The target is an Apea-like HEPN domain-containing protein from Alphaproteobacteria.

Target sequence: MGKTPYDDRDDLEKLRSQWKKIDGILERRKEWSAAIVRAATAAEIAANIAIRKRFESESKFSSEFVDSLLRWANGIDGKFGRLIIPAERDEVRKKALGKLKKRSERLNKKRNAIVHQGAFASKREMRELVNLSREIVNELVIPWEPEFVLGGEKLTSSKVPKAKKVLKATNAKGRKKKS

Starting minibinder: MSMKDKIDDIIDEEGEKAADDSSKKSPKDLGWSKDDWEELVEIIKDYLSSHGFDKEELKELLKDFENMSDWYKVIMIIIVVFIRRENRRRRRRR

Predicted structure:
Amino acid sequence: MGKTPYDDRDDLEKLRSQWKKIDGILERRKEWSAAIVRAATAAEIAANIAIRKRFESESKFSSEFVDSLLRWANGIDGKFGRLIIPAERDEVRKKALGKLKKRSERLNKKRNAIVHQGAFASKREMRELVNLSREIVNELVIPWEPEFVLGGEKLTSSKVPKAKKVLKATNAKGRKKKS
Amino acid sequence: MSMKDKIDDIIDEEGEKAADDSSKKSPKDLGWSKDDWEELVEIIKDYLSSHGFDKEELKELLKDFENMSDWYKVIMIIIVVFIRRENRRRRRRR
């Protein structure tokens, strides 16, 4: 039942798949509601990853039990309030997660309105909620996967000044290794 | 004195402590409703029913309660509450 430790690679692939689909939608006007729904899904996948990683590192209970806890802590709000925030030991991070939870209620509420009432979303609202989801994903996954990057920022150095400085400037035209 | 009595004493002590700390670490402070709490107890009850109730494992876990992580503490509190609830039911039936 718990012989194999939780391998988050599958869930990381699901998370990347959601974001790839979000990126493909951002340029299409009539699919902004779909982007929000996918952003909400991505945030929940990230919450599940964070919970499973912490529970595995701190307990001997089975993955079946963790699955039951995840069902009990339903939705992103439930996962924040019942599992993620109470488990956080760092008071600065705990306060930041509390603020993030309150902001995530907007994402969850809009997702529900889209799914259950057919609500529309503006481009501005979609951008705000996708960015919020990106923040949630990064906050929840990076402690367990420090090299995880969402949204392809690693493929372009123009918007990540610190990473660009760490990689050092190169002027080779593909003949030399870049990093 | 039985293990059950020792567990009940621990539960009663933690219950009084929880009443004093309800503004800090109680389920209500964390935004957990009574229904949320009861659902979690049922999840733990179902898990224990499926995997058996290992008396020696529980005793060992309770010895280290104060050194547990917050996750483990939350789970152990719920297990303890479940045991207390079952003990109270049995005492009433006689």

All structures and binding outcomes here are computed predictions, not measurements.

## Mutant 1: W71->Y

W71, on the binder's fourth helix, packs against the target's F55, L69, L83 and A87. Set against the starting design, the predicted affinity of the W71->Y mutant comes out far ahead, so it becomes the reference.

The tyrosine gives up target L69, picks up P86 and hydrogen bonds to the backbone of L83. Binder W32 also shifts, reaching target P86 and the backbone of R82. My reading is that this hydrophobic patch suits something less bulky than tryptophan, which lets the surrounding residues settle.

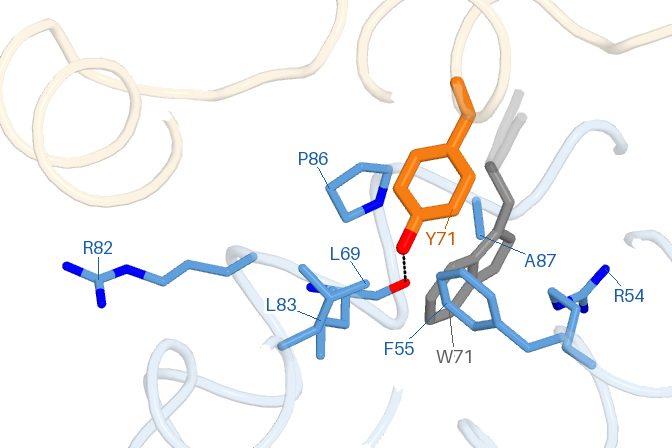
W71->Y among target F55, L69, L83, P86 and A87, with the old side chain gray, the new one orange and the target's residues blue. Throughout, dashed lines are the polar contacts of just the one model drawn; some don't hold up in repeat predictions, and the text doesn't count them.

## Mutant 2: W32->Y

The binder's loop residue W32 lies against target W72 and P86 and hydrogen bonds to the backbone of R82. With W32->Y in place, predicted binding falls.

Tyrosine keeps those contacts and adds packing on R82, while binder E39 gains a hydrogen bond to target W72. However, binder D36 loses its hydrogen bond to that same tryptophan, and binder Y71 loses its bond to target L83. The smaller ring probably seats the neighboring residues less well, so W32 stays.

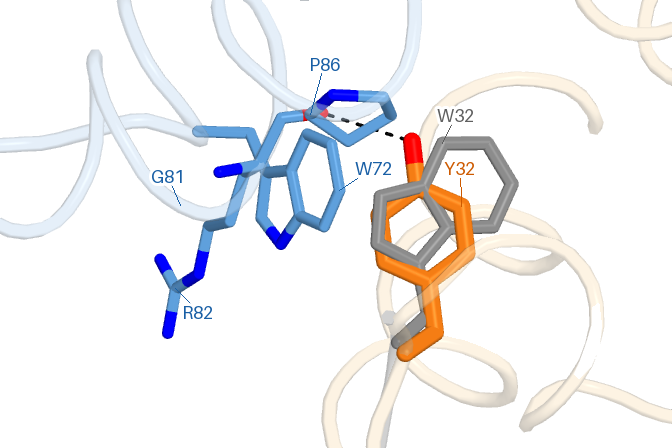
W32->Y beside target W72, G81, R82 and P86.

## Mutant 3: Y72->L

Binder Y72, on helix 4, touches the target's F55, E58, S59 and F61 and hydrogen bonds to E58. The prediction for Y72->L is that it makes the design bind the target much worse.

Leucine still reaches F55, E58 and F61, but S59 and the hydrogen bond are gone, as is the bond from binder Y71 to target L83. A new backbone hydrogen bond from binder N67 to target R89 doesn't compensate. This partly polar site seems to favor a long ring with a polar tip.

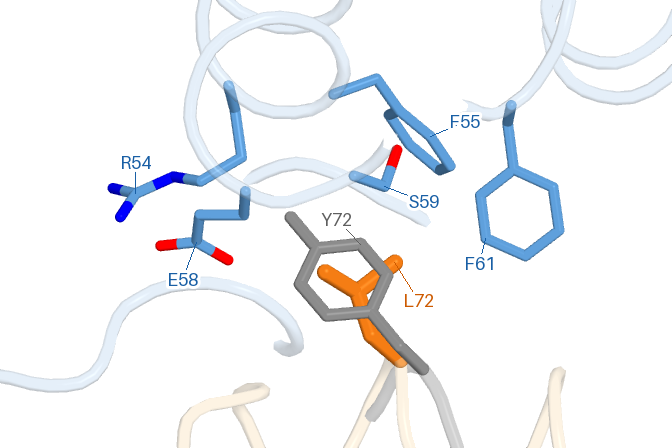
Y72->L next to target F55, E58, S59 and F61.

## Mutant 4: I75->L

One turn along helix 4, binder I75 sits against target F61 and F65. The likely effect of I75->L is that binding gets much weaker.

Leucine touches F55 and F61 but not F65, and binder Y71 again loses its hydrogen bond to target L83. The two side chains are equally large and similarly greasy, so shape is the probable cause: isoleucine branches closer to the backbone, which appears to fit this pair of rings better.

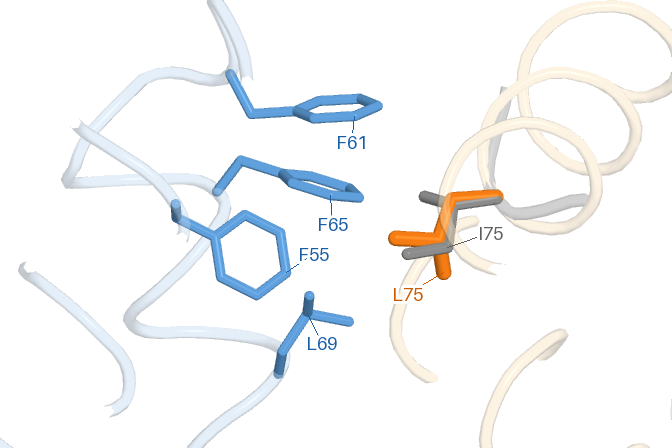
I75->L near target F55, F61 and F65, with the old binder laid onto the new pose.

## Mutant 5: D64->V

D64, in the binder's third helix, has no lasting contact with the target. Against the reference, the computed affinity of D64->V comes out far behind.

The mutant has no reliably predicted binding arrangement, and lost contacts can't explain that. Valine is a poor helix former and removes a charge, so it may disturb the binder itself, but that is a guess.

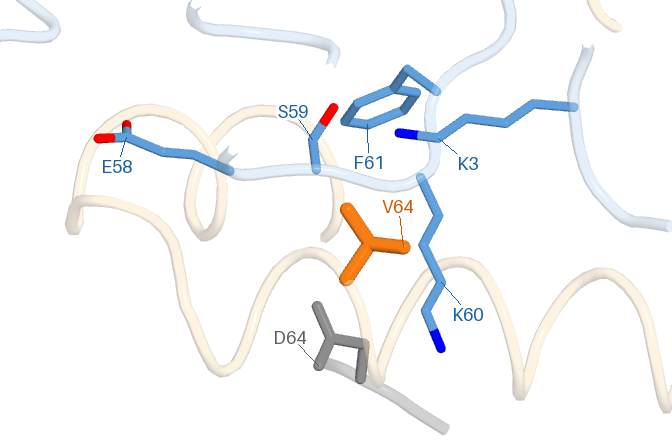
D64->V with target E58, S59, K60 and F61, the mutant laid onto the earlier design's pose.

## Mutant 6: E39->A

E39, on the binder's second helix, forms a salt bridge with target R82. With E39->A in place, modelled binding drops sharply.

Alanine makes no persistent contact with the target. It has neither the charge to pair with arginine nor the length to reach across, and either shortfall could account for the loss.

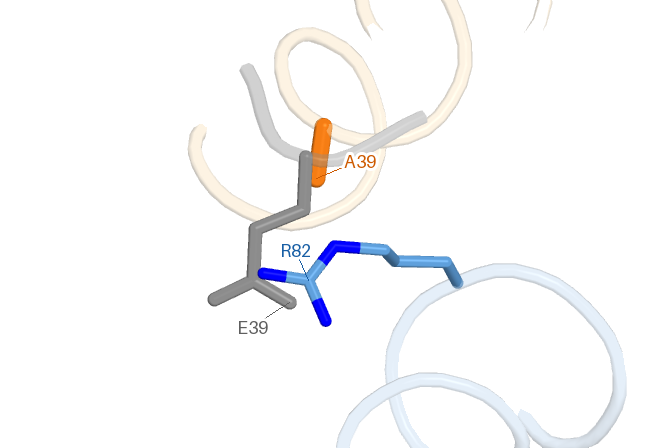
E39->A opposite target R82, with the old binder laid onto the new pose.

## Mutant 7: D36->E

Binder D36, also on helix 2, packs and forms a salt bridge with target R82, while its backbone hydrogen bonds to target W72. D36->E is predicted to make the design bind much worse.

Glutamate keeps both interactions with R82, but the bond to W72 disappears. Charge alone is evidently not enough. The extra methylene probably forces a different spacing on the salt bridge and moves the helix out of register with the tryptophan.

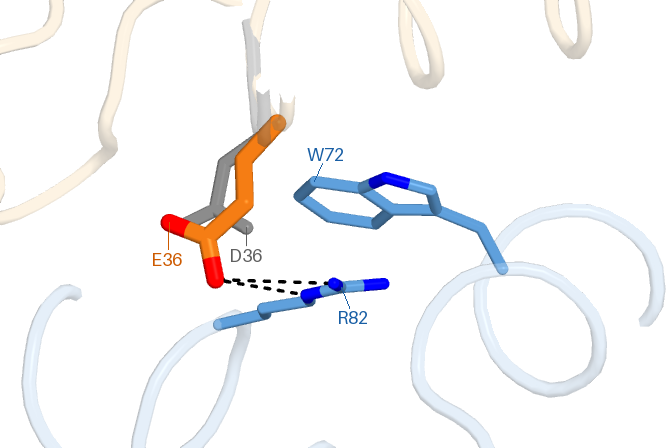
D36->E beside target W72 and R82.

## Mutant 8: F53->E

F53, in a binder loop, rests on target F65. The expected effect of F53->E is that binding gets far weaker.

No dependable pose emerges, so there are no new contacts to read. The swap puts a carboxylate where two aromatic rings met, which is probably costly against a hydrophobic surface. The phenylalanine may also help hold the binder's own helices together.

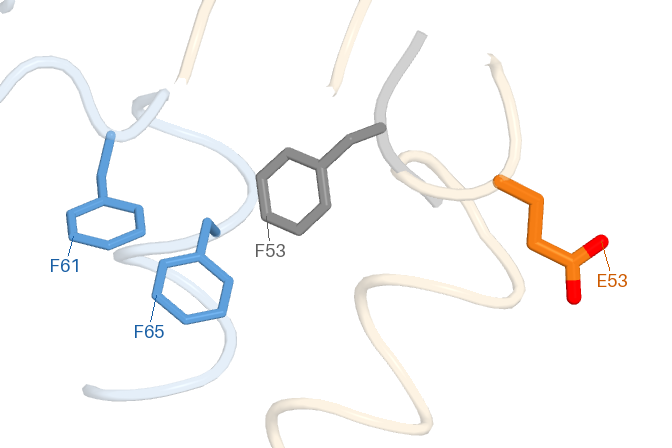
F53->E near target F61 and F65, the mutant laid onto the earlier design's pose.

## Mutant 9: L40->A

From helix 2, binder L40 packs against target W72. The predicted affinity of L40->A lands well behind that of the reference.

Here too, the binder can't be placed on the target with confidence. Alanine suits a helix, so the likelier problem is lost volume: trimming leucine to a methyl group would leave a gap beside the tryptophan that much of this helix leans on.

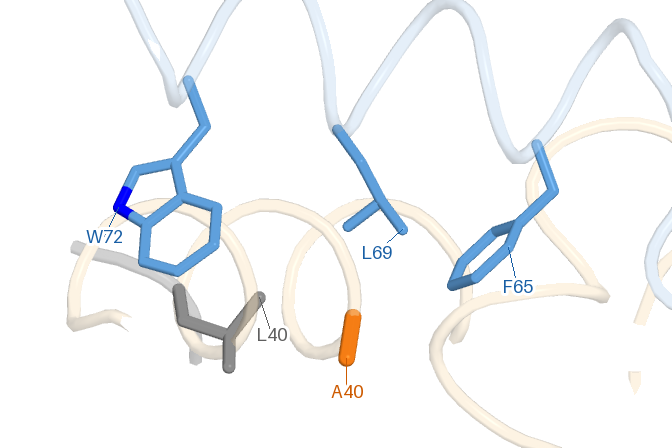
L40->A near target F65, L69 and W72, the mutant laid onto the earlier design's pose.

## Mutant 10: Y71->L

Binder Y71 packs on target F55, L83, P86 and A87 and hydrogen bonds to the backbone of L83. With Y71->L in place, predicted binding rises, and this mutant takes over as the reference.

Leucine keeps all four packing partners and replaces the L83 bond with a backbone-to-backbone hydrogen bond to P86. Binder W32 now packs on target R82 and bonds to the backbone of G81 instead. Binder E39 trades its R82 salt bridge for packing on target W72.

So neither the tyrosine hydroxyl nor that salt bridge is indispensable. The progression from tryptophan to tyrosine to leucine suggests that a compact hydrophobic side chain lets the backbones meet more closely.

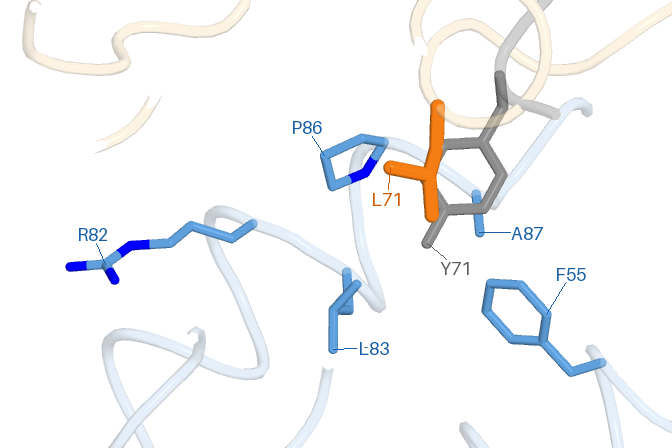
Y71->L among target F55, L83, P86 and A87.

## Mutant 11: N67->S

N67, on binder helix 3, only grazes target R89. By prediction, N67->S makes the design bind no differently, and the swap is not carried forward.

The serine's backbone hydrogen bonds to R89, with no apparent benefit. A bond at the rim probably competes with water and adds little overall.

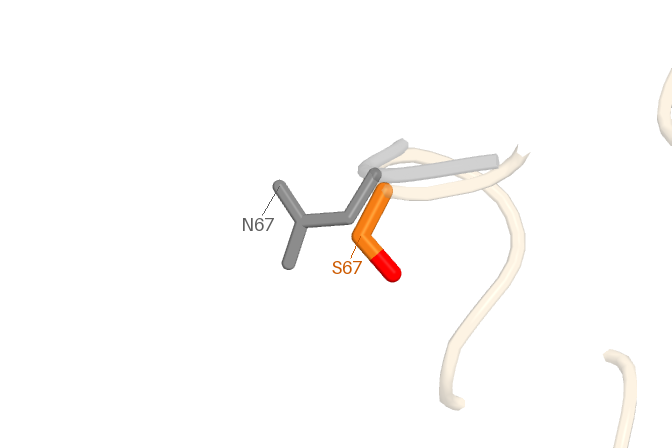
N67->S, with no target residue close enough to be drawn.

## Mutant 12: K4->D

K4 sits in the binder's first helix and makes no sustained contact with the target. The likely effect of K4->D is that binding gets neither stronger nor weaker, so the reference keeps its lysine.

Aspartate doesn't engage the target either. The position is presumably too remote for even a charge reversal to matter.

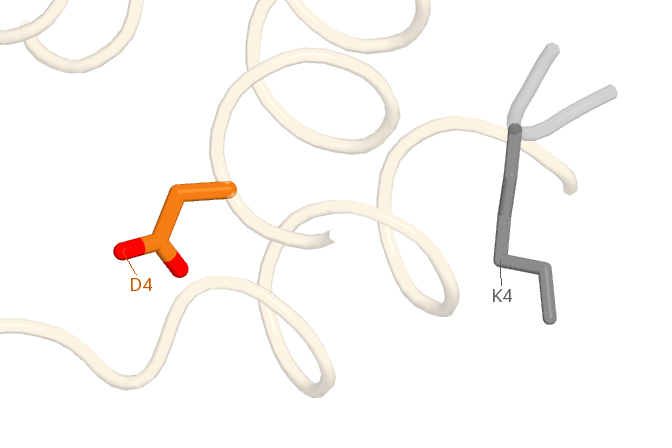
K4->D, with the old binder laid onto the new pose and no target residue near enough to show.

## Mutant 13: D70->G

D70, at the start of binder helix 4, makes a salt bridge with target K94 and a backbone-to-backbone hydrogen bond with P86. Compared with the reference, the computed affinity of D70->G comes out far behind.

Glycine keeps the backbone bond but loses the salt bridge. The missing charge pair is the simplest explanation, though glycine's flexibility may also loosen the helix that carries binder L71 and Y72.

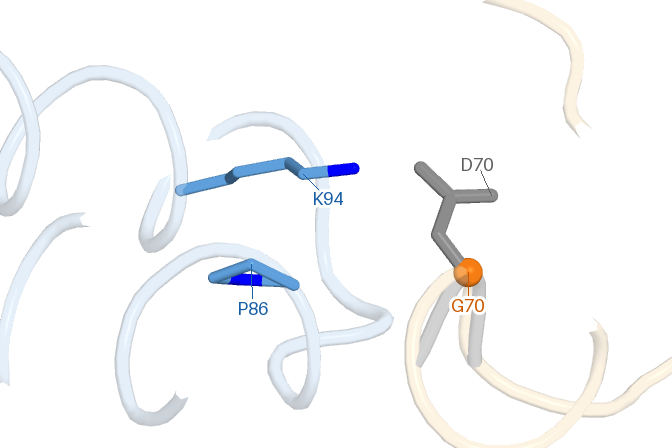
D70->G beside target P86 and K94.

## Mutant 14: Y47->N

Binder Y47, on helix 2, spans target F61 and F65. With Y47->N in place, modelled binding falls.

Asparagine still touches F65 but no longer reaches F61. A short polar amide is likely a poor substitute for a ring that covers both phenylalanines.

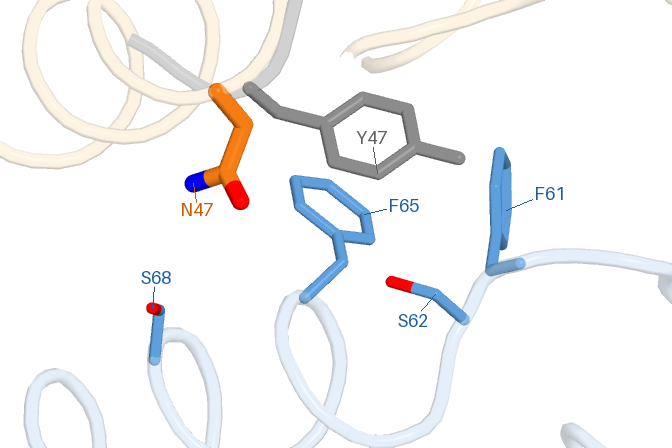
Y47->N facing target F61, S62, F65 and S68.

## Mutant 15: S69->Y

Binder S69, in the loop before helix 4, tucks against target A87 and R89. S69->Y is predicted to make the design bind much worse.

Tyrosine keeps R89 and adds packing and a hydrogen bond with target E58, but it loses A87, and binder D70 loses its backbone bond to target P86. The large ring probably props the loop away from the target, which costs more than the new contacts return.

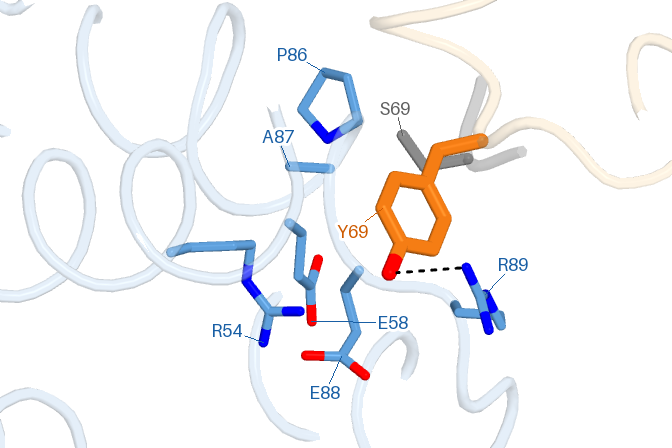
S69->Y among target E58, P86, A87 and R89.

## What this target wants

The best design overall is mutant 10. It differs from the start only by W71->L, reached by way of tyrosine, and is predicted to bind far better.

Final sequence: MSMKDKIDDIIDEEGEKAADDSSKKSPKDLGWSKDDWEELVEIIKDYLSSHGFDKEELKELLKDFENMSDLYKVIMIIIVVFIRRENRRRRRRR

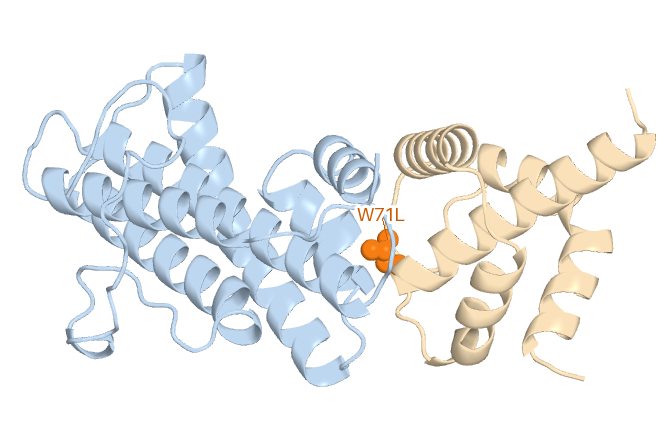
The whole final complex, with the target pale blue, the binder pale orange and the changed side chain, L71, as orange spheres.

The predictions favor close-fitting hydrophobic cover over the target's F55, F61, F65 and W72. Binder position 71 does best with compact leucine against target F55, L83, P86 and A87. Position 72 favors tyrosine beside target E58 and S59. Isoleucine at 75 and aromatic rings at 47 and 53 suit the F61 and F65 patch, while tryptophan at 32 and leucine at 40 suit target W72. Binder I43, I44, M76 and I79 also pack on these aromatic residues, though none was varied.

Around that core, the predictions favor short acidic side chains, with binder D36 facing target R82 and binder D70 facing target K94. They also favor keeping binder E39, and a small residue at binder position 69, where the backbone just beyond it meets target P86.

The changes they disfavor are bulk at 69 or 71, small or polar replacements for the other hydrophobic contacts, and valine at 64, even though D64 has no steady partner on the target. Conservative-looking swaps such as I75->L and D36->E can carry a large predicted cost, and an extra hydrogen bond at the rim is no promise of a gain.